# Nanobody replacements against a Bacillota recombinase family protein

The target, a recombinase family protein from Bacillota: MSVKKIRANKQKHKKRVCAYIRVSTTNGSQLELLENQKQYFEKLYSNRDDIDFVGVYHDRGISGSKDNRPNFQAMIEDCRKGMIDIIHTKSIARFARNTLDCIKYVRELKELGVGVTFEKENIDSLDSKGEVLLTIFFSLSTG

The starting nanobody, numbered sequentially along the chain: QVQLVESGGGLVQPGRSLRLSCAASGYISSIREMAWYRQAPGKQRELVASIDSGGNADYADSVKGRFTISRDNGKNTVYLQMNSLKPEDTAVYYCNVNFRNYWGQGTQVTVSS

All structures and binding changes here were predicted by a model, not measured.

## S50R+I51T

With S50R+I51T, the binder's predicted engagement with the target was essentially preserved. S50 had hydrogen-bonded to target R60; arginine instead lay against target L31 and brought a like charge near R60. Elsewhere, binder Y27 reached target M83, and binder R45 paired with target E42 while approaching the similarly charged K38. Gains and penalties may have cancelled, and the starting design remained the baseline.

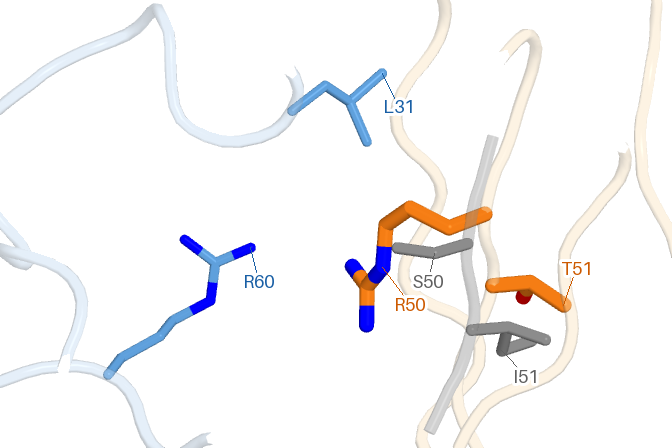
S50R+I51T near target L31 and R60, with old side chains gray, new ones orange and target residues blue. In every panel, a dashed line is a polar contact in that particular model; the text follows the consensus of the predictions, so the two can differ.

## A57R+F99W

Predicted affinity after A57R+F99W improved. In CDR3, F99 had rested against target L34 and H58; tryptophan kept L34 and engaged the target strand at V56, adding a backbone hydrogen bond. Binder R57 found no steady partner, and binder E33 lost target H58. The strand contact plausibly helped, though neither replacement was tested alone. Both entered the baseline.

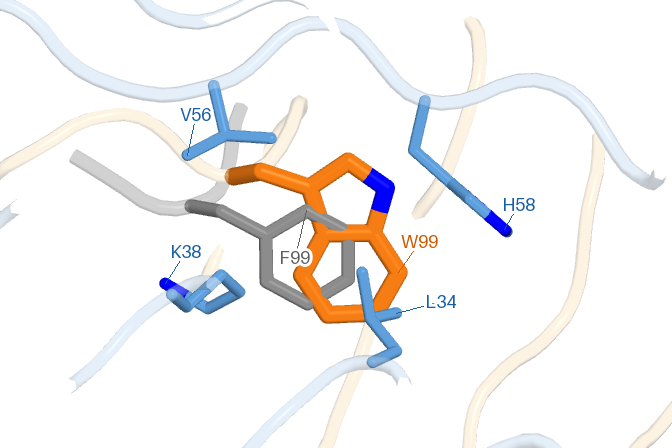
F99W with target L34, K38, V56 and H58.

## R32H+Y59E+W99Y+N101T

Judged against the baseline, the R32H+Y59E+W99Y+N101T mutant had a firmer modelled hold. The pose shifted, and CDR1 residue 32 left target N71 and A74 to lie against Y57 and hydrogen-bond to the V56 backbone. Binder Y99 met target K38 and hydrogen-bonded to E42, as its hydroxyl allows. Positions 99 and 101 surrendered their backbone bonds, with T101 settling against target F53, while binder E59 stayed peripheral.

The unchanged binder E33 gained a salt bridge to target K38 and a hydrogen bond to H58, suggesting a better polar fit overall. All four replacements were carried forward.

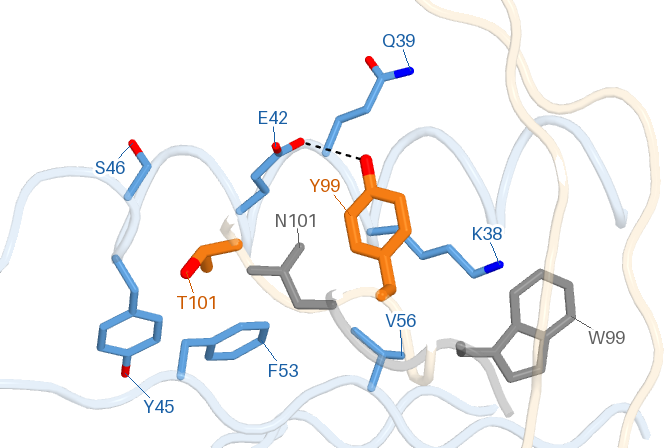
W99Y+N101T with target residues including K38, E42, F53 and V56.

## E33D+N98L

E33D+N98L greatly weakened predicted affinity and was discarded. The model could not place this mutant reliably, so only the old contacts offered clues. Aspartate may have been too short to reach target K38 and H58, and leucine may have disturbed the backbone pairing of binder N98 with target V56.

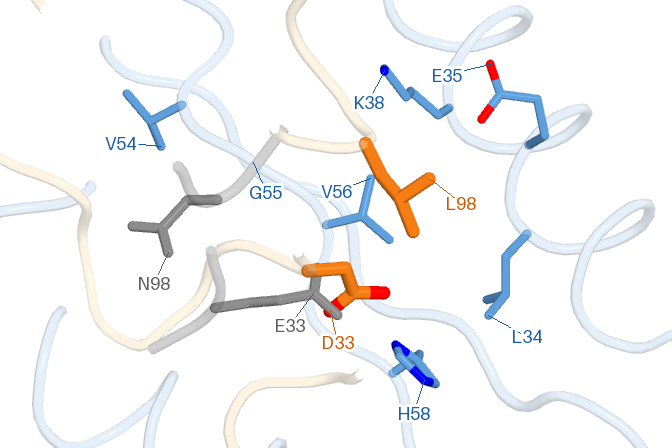
E33D+N98L with target residues including K38, V56 and H58.

## D52L+D58G+N98F+R100S

In this model, D52L+D58G+N98F+R100S appeared to leave the binder far worse at binding, with no dependable pose. Glycine removed the CDR2 carboxylate that had paired with target R60, while binder N98 and R100 had held the target backbone at V56 and V54. Binder D52 had only grazed target N71. No single cause could be isolated, and the baseline stood.

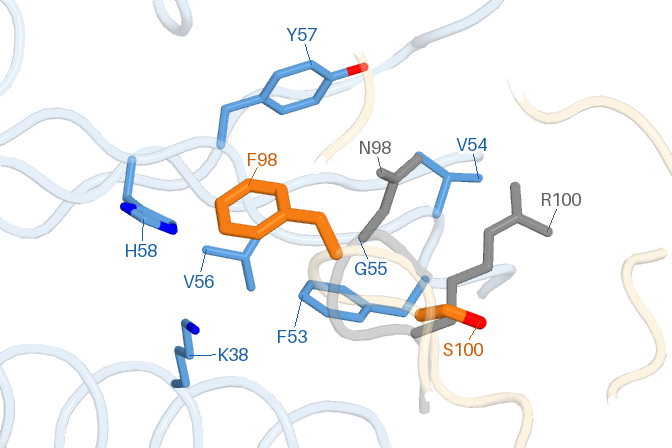
N98F+R100S, laid onto the earlier design's pose, near target V54, V56 and Y57.

## S29G+H32T+D58G+N98I

When the binder took on S29G+H32T+D58G+N98I, its expected engagement was severely impaired, and the mutant was dropped. Its placement was uncertain. Previously, S29 had touched target M83, H32 and N98 had both bonded to the target V56 backbone, and D58 had paired with target R60. Disturbing all three loops together may have left too few anchors.

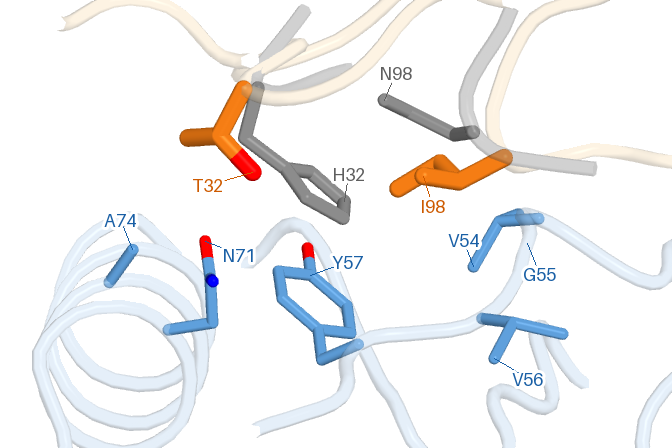
H32T+N98I, laid onto the earlier design's pose, near target V56, Y57 and N71.

## S29R+N98I+R100K

Computed affinity after S29R+N98I+R100K fell sharply, leaving the baseline unchanged. No trustworthy complex emerged. Arginine added bulk where S29 had met target M83, and both CDR3 replacements altered residues bonded to the target backbone. Lysine kept the charge of binder R100, but perhaps could not reproduce its hydrogen bond to target V54.

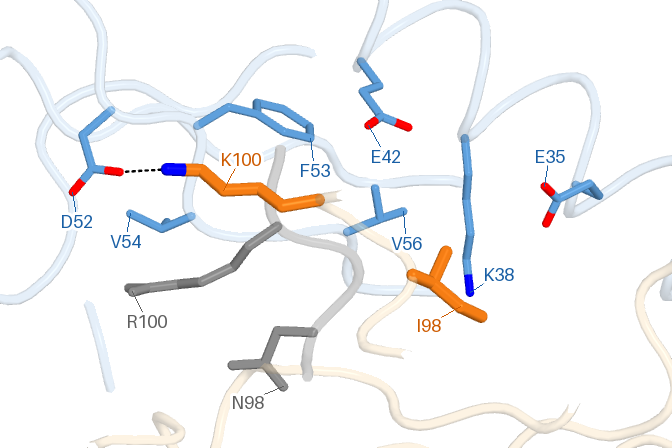
R100K+N98I with target residues including F53, V54 and V56.

## S30N+H32L+D58N

Relative to the baseline, the S30N+H32L+D58N mutant's predicted hold was far looser, and it was set aside without a convincing pose. Binder S30 had hydrogen-bonded to target D78. Leucine lacked the polar ring that H32 had offered target V56 and Y57, and N58 could not form a salt bridge with target R60. Any of these changes might have contributed.

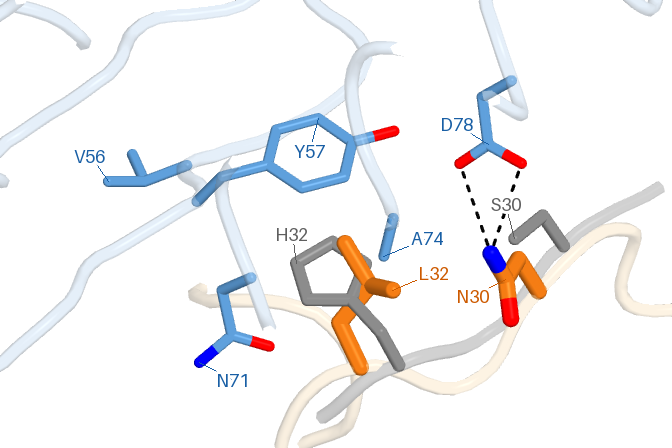
H32L+S30N with target residues including V56, Y57 and D78.

## S29A+S30Y+D58Q+T101V

S29A+S30Y+D58Q+T101V weakened modelled affinity and was not kept. Binder A29 and V101 preserved the contacts with target M83 and F53. However, Y30 exchanged the hydrogen bond to target D78 for contact with A74, and Q58 kept target L31 but lost the R60 salt bridge. Those polar losses probably outweighed a new contact between binder Y99 and target Q39.

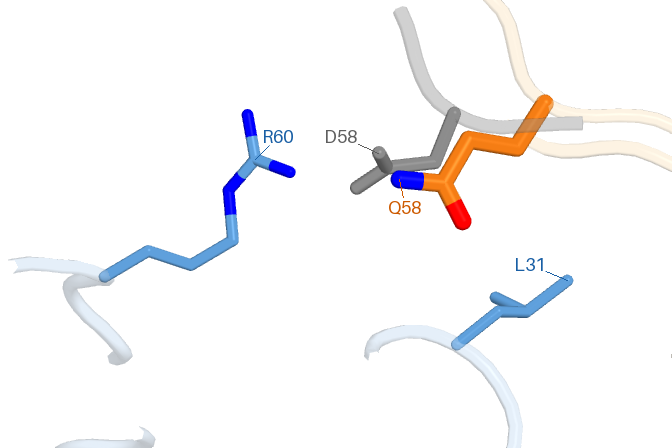
D58Q beside target L31 and R60.

## S30R+E33L+N98D+R100S

In the model, S30R+E33L+N98D+R100S made a much poorer binder, so the baseline stayed. The docking was unresolved, but leucine could not have replaced the polar bonds from E33 to target K38 and H58. The other replacements put hydrogen bonds to target D78, V56 and V54 at risk.

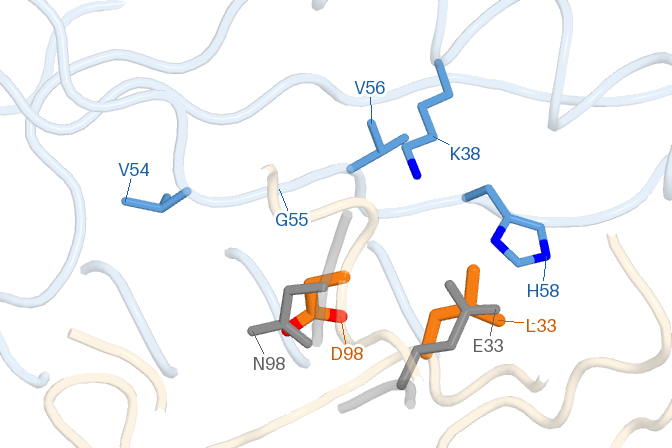
E33L+N98D with target residues including K38, V56 and H58.

## H32R+R100K

Once the binder carried H32R+R100K, its predicted engagement was badly impaired, and the pair was rejected. In a shifted pose, R32 returned to target N71 and A74, and K100 bonded to target Y57 instead of V54. Binder E33 lost its salt bridge to target K38, and the backbone bond to target V56 passed from binder N98 to Y99. Modest chemical changes had apparently reorganized contacts well beyond their own sites.

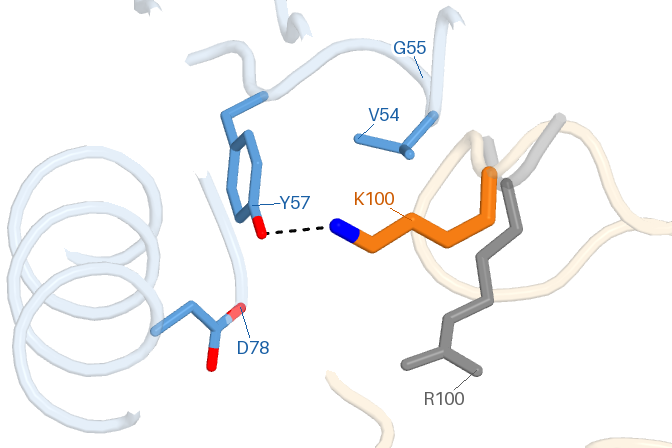
R100K near target V54, G55, Y57 and D78, with the old binder laid onto the new pose.

## H32N+E33D+N98H+T101S

Expected affinity after H32N+E33D+N98H+T101S was reduced. As the binder moved, N32 lost the target strand, and D33 bonded to target H58 and N71 but missed K38. H98 retained the backbone bond to target V56, so that bond did not require asparagine. Binder R45 and Y99 both released target E42. New hydrogen bonds from S101 and a salt bridge from R100 to target D78 apparently could not compensate, and the baseline was retained.

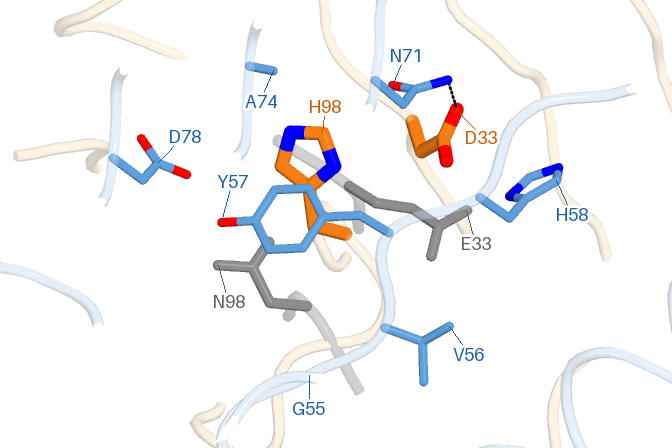
N98H+E33D with target residues including V56, Y57, H58 and N71.

## D58Q+E59M+Y99E+T101Q

Compared with the baseline, the D58Q+E59M+Y99E+T101Q mutant had a much looser computed hold and went no further. Its orientation could not be settled. Q58 removed the charge facing target R60, and glutamate at 99 may have been repelled by target E42, the tyrosine's former partner.

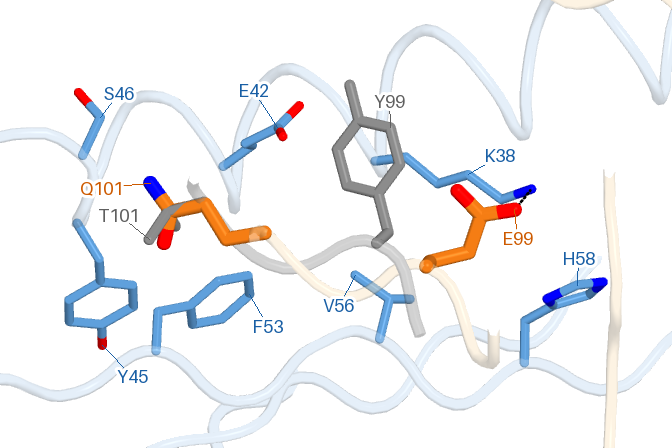
Y99E+T101Q with target residues including K38, E42 and F53.

## S30R+Y99F+R100K+T101N

S30R+Y99F+R100K+T101N lowered predicted affinity and was not adopted. Binder R30 paired with target D78 but sat near the positive K81, while K100 left target V54 for a salt bridge with target D52. F99 lacked the hydroxyl for target E42. The pose also shifted, separating binder E33 from target K38 and H58, which may have cost more than the new ion pairs supplied.

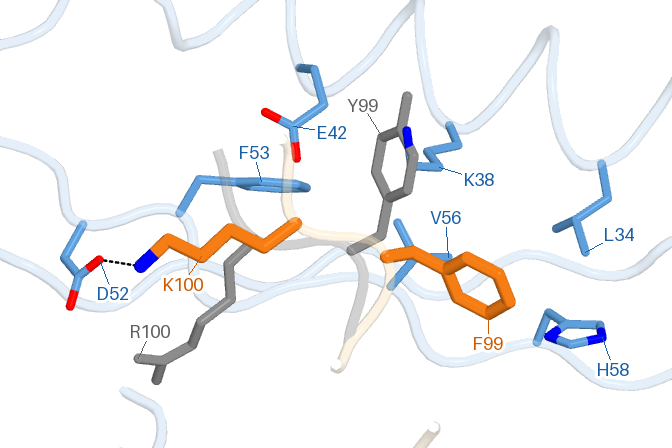
Y99F+R100K with target residues including K38, E42, D52 and H58.

## S29P+E59R+Y99A

In this model, S29P+E59R+Y99A appeared to leave the binder better at binding, and the mutant became the baseline. P29 still touched target M83, and R59 only brushed target L31. A99 kept target K38 and V56 but gave up E42, as did binder R45. In the altered pose, binder R100 left target V54 and lay along the helix, against K38 and paired with E35. Removing the tyrosine ring may have made room for this, although the three replacements were not separated.

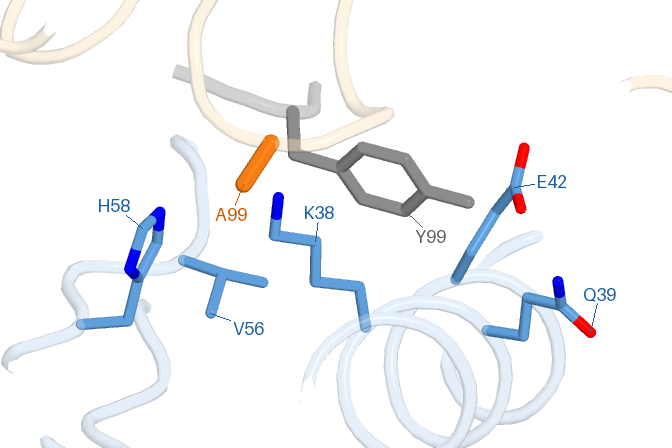
Y99A with target K38, Q39, E42, V56 and H58.

## The design with S29P+R32H+A57R+Y59R+F99A+N101T

The best design overall: QVQLVESGGGLVQPGRSLRLSCAASGYIPSIHEMAWYRQAPGKQRELVASIDSGGNRDRADSVKGRFTISRDNGKNTVYLQMNSLKPEDTAVYYCNVNARTYWGQGTQVTVSS

It was predicted to bind far better than the starting nanobody, with moderate confidence in the interface.

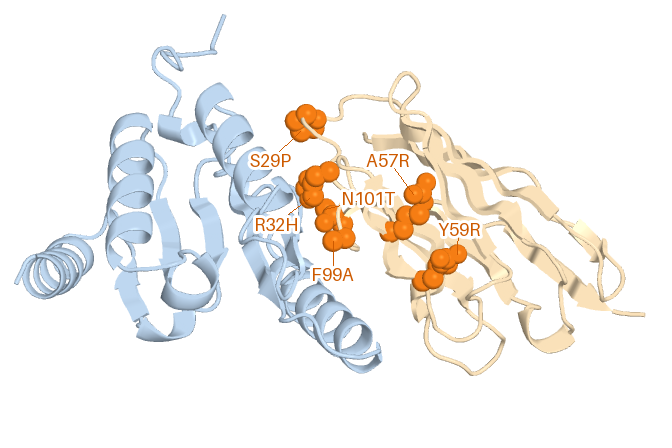
The final complex, with the target pale blue, the binder pale orange and side chains that differ from the start as orange spheres.

The predictions favored a binder that spanned the target's V56–R60 strand and the neighbouring helices. In CDR1, that meant serine at 30 for target D78, histidine at 32 for target V56 and Y57, and glutamate at 33 to reach target K38 and H58. In CDR2, aspartate at 58 complemented target R60. In CDR3, arginine at 100 bridged target E35 and E42, and threonine at 101 covered target F53 to G55. Framework Y37, L47 and W103 completed the helical contacts at target L31, E35 and E42.

Position 99 was more permissive, since tryptophan, tyrosine and alanine each appeared in an improved mutant, and positions 57 and 59 made little contact. The predictions argued against neutralizing binder D58, shortening E33 or making it hydrophobic, exchanging R100 for lysine or serine, and replacing S30, H32 or N98, although those changes were only tested in combinations. They generally favored preserving this polar network over adding contacts at its expense.